Interviewer: The surface this binder covers is a stretch of strands and loops on an oomycete alpha-tubulin N-acetyltransferase, with aromatic side chains lying among charged ones. The binder is a helical minibinder of 94 residues.

Target: MRVEVVRAPGPLNRPALAEAIDTLGKKSATVRPSSATHRATAQTLSHEITSTDLFATSTATEQQQTLLLAINDDDGAVMGFLKTGVKHLFYLNPRGEYTEIDPICVLDFYVDEVWQRRGVGLQLFQRLLQEENTTPAQLAYDRPSPKLFAFLKKHVGLTEYFPQPNRFVVFDAYFQSRE

Starting binder: SDEERRRRRRRSFFDMLEQMADYVEYVEEEQRDDRDFSRDSRRYRIILRNLERFFALFGKIKRLARELGVPPEDYEAVRELKDEFRELLRRFRR

A model of the two together, with the target as the first chain:
């Protein structure tokens, strides 16, 4: 297995890869918790046409996103993906005070069913940390599924956060300063 | 560069609008579930405070829209969203 990194903006002239990404994006949308989901599902299906909407839009320079792809070396199959981008977020603390932060966000994270429980997700996540020179605590997570919460608890020990009224999770550890 | 700064400000504008729209939906969902939602609850008071703080940010968002020269439909979206916040505030302040 290898991990390929695809960065936006920029053209993706790989039709077979683009089709595989769109297929996995649709599968991810069916299992993600998306309670605003009737709108998010329609946007996910149209927005997860990644070869056209993600990389080729005329305003792509305003949307800086990264897509990590887990590729099977034997047959070139796309086993899973991890999509990230920087977002400008409001954060509301327990006292009701807000701040503004610009974290790298995990926007979508999915491993195809046939490849689950084989360490593919962990390898994608570890590659993200290397590529961005960051830690799991310094990321924000867009409506993480129960599986993603369990993954973060098991592999990186992240559990404590103050619930936000929006769709992002920012762990308490995000606000710890460097020594 | 001025162009890079404008691009970052444009991203911030749309990210902020999205989050504010998501908060309206959150509040409307909470009002549809009456089991744990009372005027004396801590959640009610937190929601009211957050509505007030977000409503105060519309001045900043409107100025940013003007500086970016957004098309009329985006400016209208800001105004419509502000009206939704005003309506929610009216309900919660009673």
């Amino acid at each position: 297995m290898r991990v390929e990194v695809v960065r936006a903006p920029g053209p993706l002239n790989r039709p077979a890869l683009a089709e595989a990404i769109d297929t996995l994006g649709k599968k991810s949308a069916t299992v993600r918790p998306s309670s605003a989901t009737h709108r998010a599902t329609a946007q996910t299906l149209s927005h997860e046409i990644t070869s056209t909407d993600l990389f080729a839009t005329s305003t792509a320079t305003e949307q800086q996103q990264t897509l990590l792809l887990a590729i099977n070396d034997d047959d070139g199959a796309v086993m899973g993906f991890l999509k990230t981008g920087v977002k400008h977020l409001f954060y509301l603390n327990p006292r009701g005070e807000y701040t503004e932060i610009d974290p790298i966000c995990v926007l979508d994270f999915y491993v195809d069913e046939v490849w689950q429980r084989r360490g593919v997700g962990l390898q994608l996540f570890q590659r993200l940390l290397q590529e961005e020179n960051t830690t799991p605590a310094q990321l924000a997570y867009d409506r993480p599924s129960p599986k993603l919460f369990a993954f973060l608890k098991k592999h990186v020990g992240l559990t404590e956060y103050f619930p936000q009224p929006n769709r992002f999770v920012v762990f308490d550890a995000y606000f710890q300063s460097r020594e | 560069s001025d162009e890079e700064r404008r691009r970052r400000r444009r991203r911030s504008f749309f990210d902020m609008l999205e989050q504010m729209a998501d908060y309206v939906e959150y509040v409307e969902e909470e009002q549809r579930d009456d089991r744990d939602f009372s005027r004396d609850s801590r959640r009610y008071r937190i929601i009211l405070r957050n509505l007030e703080r977000f409503f105060a940010l519309f001045g900043k968002i409107k100025r940013l829209a003007r500086e970016l020269g957004v098309p009329p439909e985006d400016y209208e979206a800001v105004r419509e969203l502000k009206d939704e916040f005003r309506e929610l505030l009216r309900r919660f302040r009673r």

Designer: Binder helix 1 runs along target K87, H88, L89 and F90, while helix 2 meets target F90, Y98 and E100. Every structure and outcome here is computed, and none is measured in an assay.

Interviewer: Is the binder improved by D22->E with F54->Q?

Designer: It appears not; predicted binding worsens. On helix 1, D22 forms a salt bridge with target R167, whereas the longer E22 finds no lasting partner. On helix 2, F54 rests against target F90, but polar Q54 only grazes target P165. The binder sits differently, and either loss could be responsible.

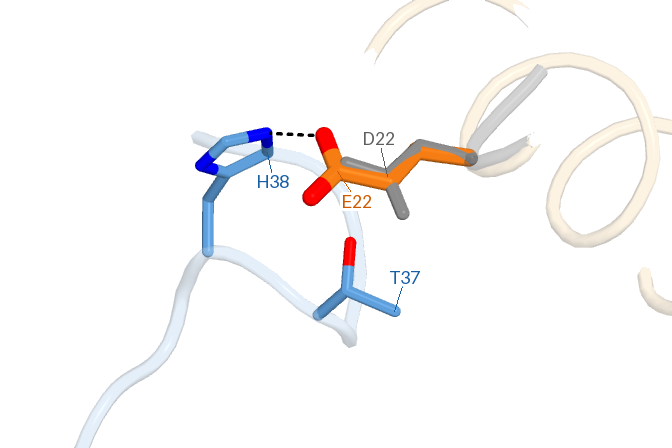
D22->E near target T37 and H38, with the old side chain gray, the new one orange and target residues blue. Each close-up shows one of several predicted models, with close polar atoms joined by dashes; a bond that most other predictions lack is treated as absent in the text.

Interviewer: What do you predict for E18->W with Y26->Q?

Designer: Probably much weaker engagement. Both are on helix 1, where E18 pairs with target K87 and R167 and Y26 has no stable contact. The variant cannot be placed reliably. A bulky, neutral tryptophan plausibly makes a poor substitute for an acid between two positive charges.

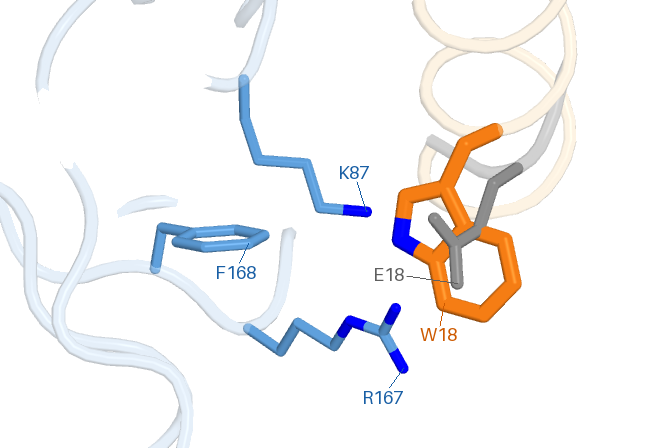
E18->W with target K87, R167 and F168.

Interviewer: Suppose I order R7->K, D15->Q and M20->F together. Better or worse?

Designer: Far worse, by prediction. Along helix 1, R7 brushes target E62, M20 lies against target F90, and D15 makes both a salt bridge to target K87 and a hydrogen bond to the backbone of target H88. No dependable arrangement emerges afterwards. Losing the charge or crowding the target's ring could each explain that.

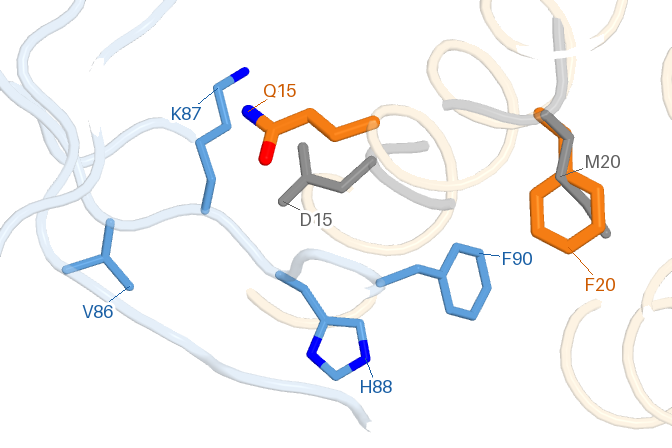
D15->Q and M20->F with target V86, K87, H88 and F90.

Interviewer: If D15->N and F54->Y were the only differences, would binding stay the same?

Designer: No, it is expected to fall sharply. Asparagine removes the charge facing target K87, and tyrosine adds a hydroxyl to the ring touching target F90. Both swaps look mild, yet the binder's placement becomes too uncertain to read new contacts.

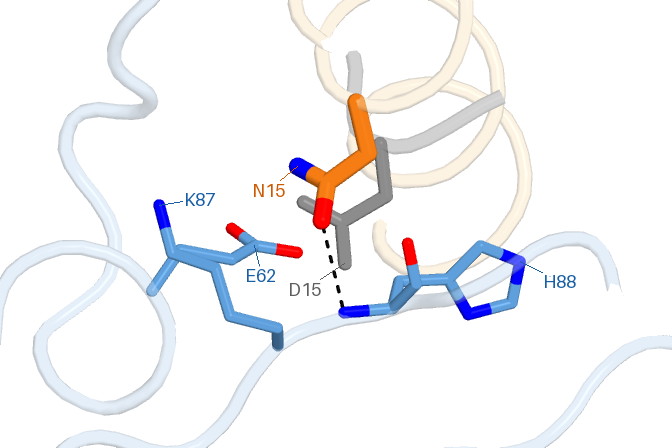
D15->N with target E62, K87 and H88.

Interviewer: Does a trial of E4->S, R10->D and L57->I improve things?

Designer: Apparently not; modelled binding drops. On helix 1, position 4 has no regular partner either way, while D10 loses the arginine's contact with target E62, perhaps through repulsion. On helix 2, L57 spans target F90 and Y98, but I57 keeps only the tyrosine. Binder M16 also leaves target H88.

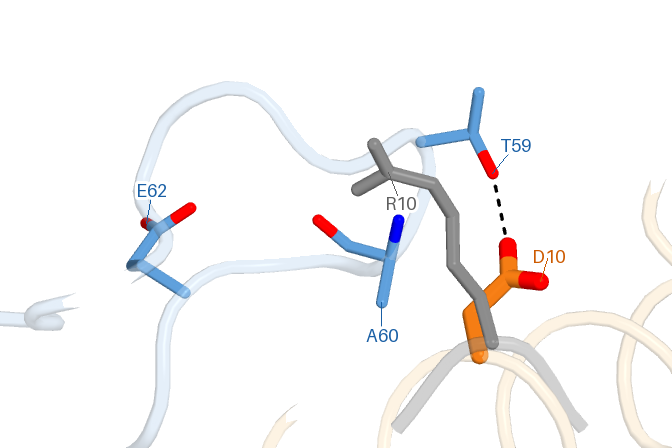
R10->D with target T59, A60 and E62.

Interviewer: Predict the consequence of E4->Q, R11->D and D22->E.

Designer: Probably weaker engagement. Position 4 stays unengaged. Where R11 skims target E62 and Q63, D11 settles against that glutamine, which also gains a hydrogen bond from binder D15. But the binder shifts, and E22 trades the salt bridge with target R167 for contact with target R39, which may outweigh those gains.

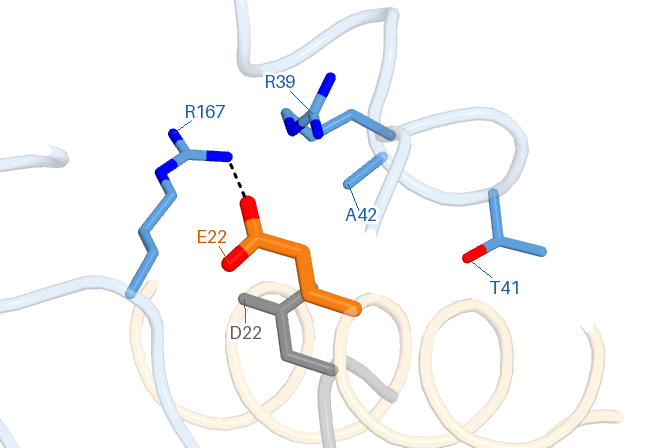
D22->E with target R39, T41, A42 and R167.

Interviewer: Would a variant with Q19->R and F54->M bind better or worse?

Designer: Much worse, the prediction says. Q19 on helix 1 hydrogen-bonds to the backbone of target H88 and F90, and binder F54 touches the latter's ring. The variant has no trustworthy bound position. Arginine may fit that backbone poorly, though this trial cannot separate the swaps.

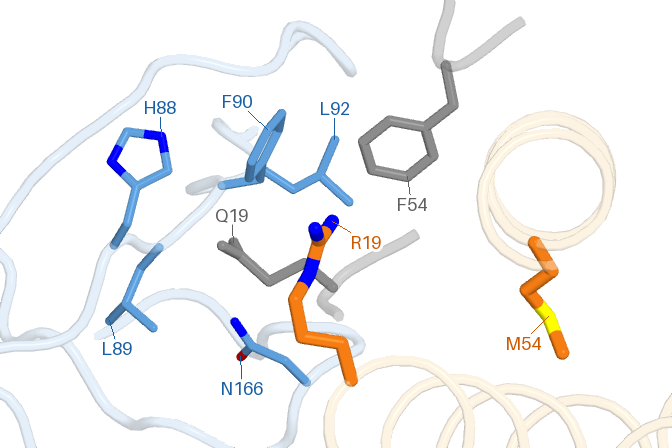
Q19->R and F54->M with target H88, L89, F90 and N166.

Interviewer: Would binding hold steady with just M16->I and R49->T?

Designer: No, computed binding decreases. I16 on helix 1 touches target H88 and F90 as methionine does, and position 49 on helix 2 remains unengaged. However, the binder moves and its L57 leaves target Y98. The branched isoleucine might change how the helices sit.

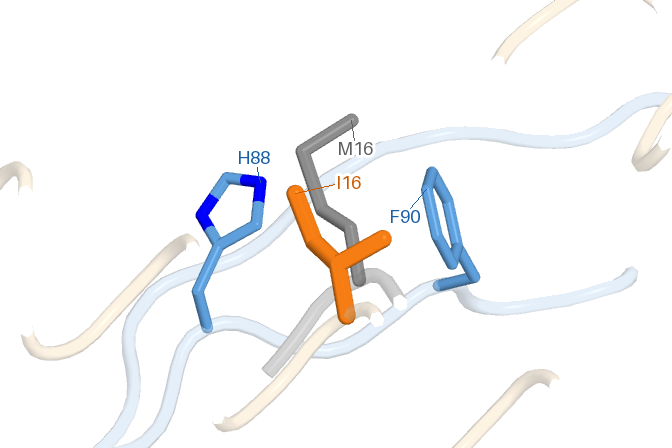
M16->I with target H88 and F90.

Interviewer: Is the binder improved by E29->D with F54->M?

Designer: It appears so; predicted binding strengthens, and both swaps carry forward. On helix 1, E29 hardly reaches target S35, whereas D29 hydrogen-bonds to target H38. M54 keeps target F90 and adds target P165 as the binder shifts, perhaps because methionine can flex between them. Either swap could help, and the result casts suspicion on Q19->R in the earlier pairing.

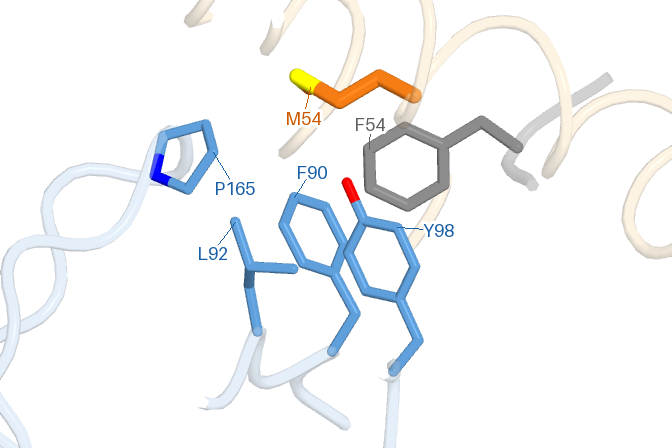
F54->M with target F90, L92, Y98 and P165.

Interviewer: On that new base, what follows from S12->F, F14->Y and N50->H?

Designer: Probably far weaker engagement. On helix 1, F12 keeps the serine's contact with target H88, and Y14 newly grazes target A60. On helix 2, N50 lies against target P165, and H50 adds target L92. The binder shifts and its Y26 loses target R167, but the contacts do not readily explain so large a drop.

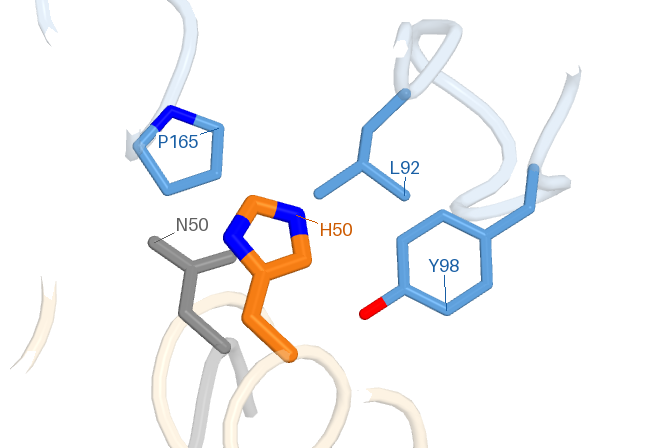
N50->H with target L92, Y98 and P165.

Interviewer: I'm considering ordering Y23->R, E25->K and E84->N. Better or worse than the best design so far?

Designer: Worse; expected binding drops steeply. Y23 covers target P165, E25 skims target A36, H38 and R39, and E84 on helix 3 has no settled contact. No convincing complex results. Helix 1 may suffer from losing a ring against proline, or from bringing positive charge toward target R39.

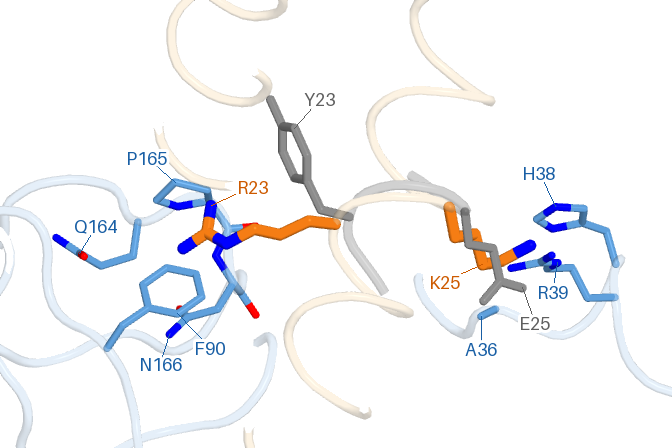
E25->K and Y23->R with target H38, R39, F90 and P165.

Interviewer: With only F14->M and N50->Q changed, is binding the same?

Designer: No, it is predicted to decrease. M14 brushes target S58 where F14 has no firm partner, and Q50 stays on target P165. The binder shifts, but the contacts offer no clear cause.

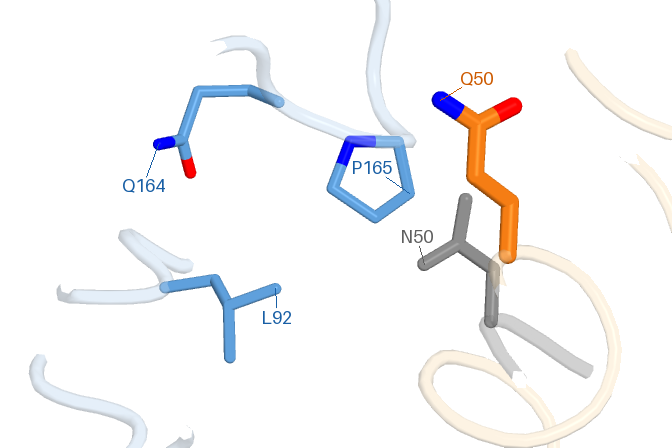
N50->Q with target L92, Q164 and P165.

Interviewer: Do R11->E, E18->V and L57->R improve it?

Designer: It appears not; modelled binding is far worse. Helix 1 loses two salt bridges, R11 to target D102 and E18 to target K87. R57 keeps target F90 and pairs with target E100, but gives up target Y98, and the binder lies differently. The new charge pair seemingly cannot repay the losses.

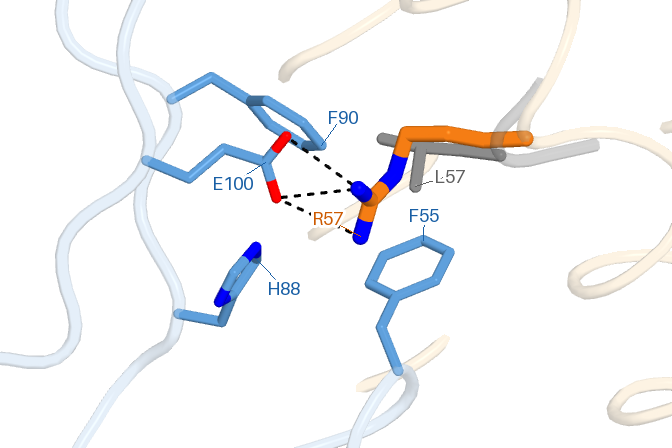
L57->R with target F55, H88, F90 and E100.

Interviewer: What is your prediction for R7->A, R11->F and K60->R?

Designer: Probably stronger engagement, and all three carry forward. A7 drops a faint contact with target T61. F11 gives up the salt bridge to target D102 and lays its ring against target E62 and Q63. On helix 2, R60 keeps the lysine's bridge to target E100 and also reaches target F90.

As the binder shifts, E18 gains hydrogen bonds to target T37 and H38, and D22 pairs with target R143, although Q19 and M54 stop pressing against target F90. The benefit may come from this overall reseating.

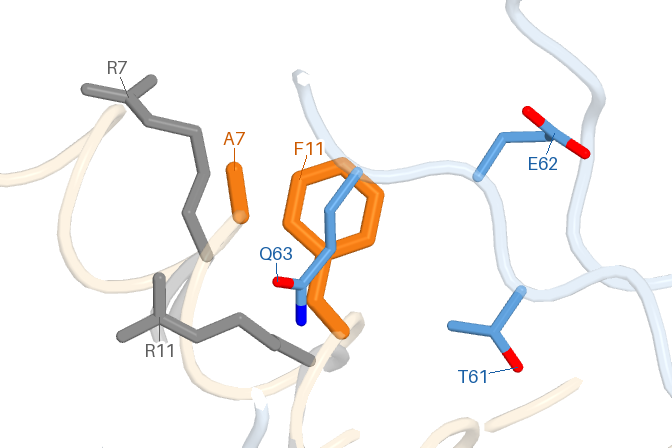
R11->F and R7->A with target T61, E62 and Q63.

Interviewer: If I order F11->R, D22->S and Y23->A, do I get better or worse binding?

Designer: Far worse, as computed. R11 only skims target E62 and Q64, S22 reduces the salt bridge with target R143 to a hydrogen bond, and A23 scarcely reaches target P165. Helix 1 seems to loosen at several points together.

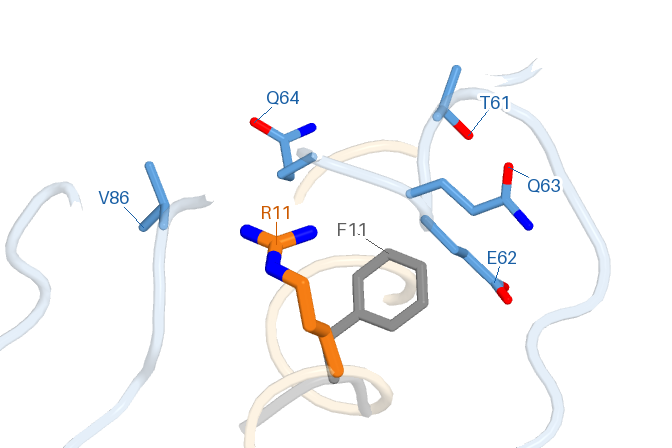
F11->R with target E62, Q63 and Q64.

Interviewer: Would N50->F and D74->V leave binding unchanged?

Designer: No, a large decrease is predicted. F50 extends beyond target P165 to target L92 and Y98, while position 74 on helix 3 stays unengaged. Despite other gains, the shifted binder loses contact between S12 and target H88, and packing between D15 and target K87. Bulk on helix 2 may pry helix 1 out of place.

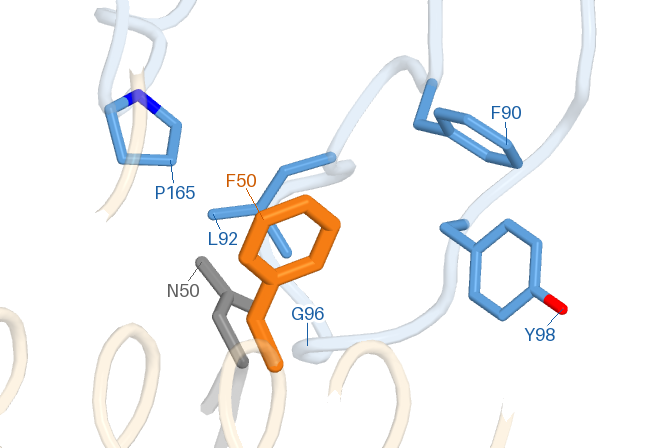
N50->F with target F90, L92, Y98 and P165.

Interviewer: Is it improved by N50->W, R60->H and I61->Y?

Designer: It appears not; predicted binding worsens greatly. W50 retains target P165, but H60 and Y61 both lose target F90, and the bridge to target E100 disappears, possibly because histidine is shorter and mostly neutral. Beyond these helix 2 changes, binder D15 loses its bridge to target K87.

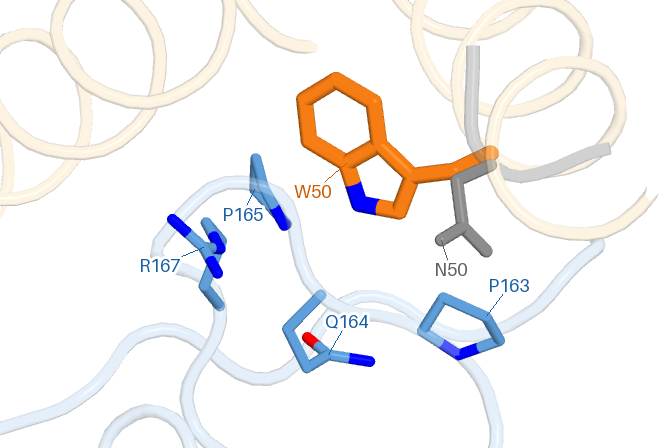
N50->W with target P163, Q164, P165 and R167.

Interviewer: Predict the effect of M16->I, N50->R and D74->S.

Designer: Probably much weaker engagement. I16 loses the methionine's hold on target H88 and F90, R50 leaves target P165, and position 74 still has no partner. Binder S12 and E18 also lose hydrogen bonds, suggesting that the displacement spreads along the interface.

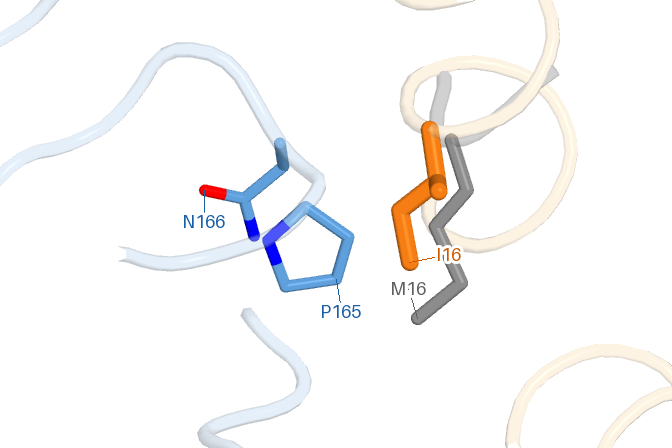
M16->I with target P165 and N166.

Interviewer: Which design comes out best overall?

Designer: The one carrying R7->A, R11->F, E29->D, F54->M and K60->R. It is predicted to bind far better than the start, with a confidently modelled interface.

Final binder: SDEERRARRRFSFFDMLEQMADYVEYVEDEQRDDRDFSRDSRRYRIILRNLERMFALFGRIKRLARELGVPPEDYEAVRELKDEFRELLRRFRR

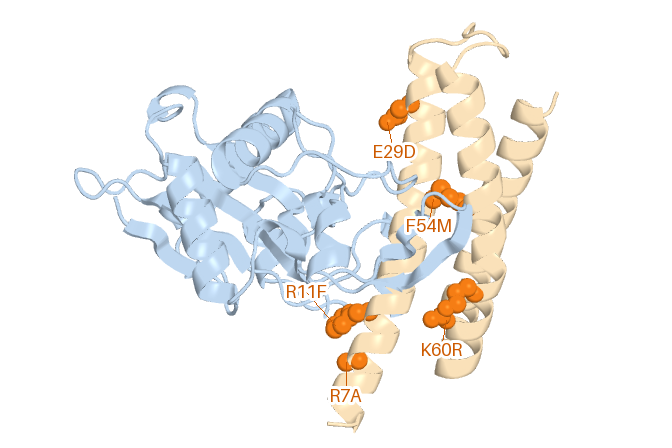
The final complex, with the target pale blue, the binder pale orange and side chains that differ from the start as orange spheres.

Interviewer: So what does this target want from a binder?

Designer: The predictions favor nonpolar side chains around target F90, supplied by binder M16, L57 and I61, with Q19 hydrogen-bonding to the target backbone. They favor acids at binder 15 and 18 for target K87, aspartate at 22 for target R143, and a long positive side chain at 60 for target E100. Binder F11 covers target E62 and Q63, small S12 meets target H88, and binder Y23, N50 and M54 gather around target P165.

They disfavor neutralizing those acids, lengthening D22, putting isoleucine at binder 16 or 57, removing the Y23 ring, and enlarging N50. Each of those swaps comes with others, so the individual lessons are inferences. Across the trials, extra contact at one position tends to be a poor trade when helix 1 loses its hold on target K87 and H88.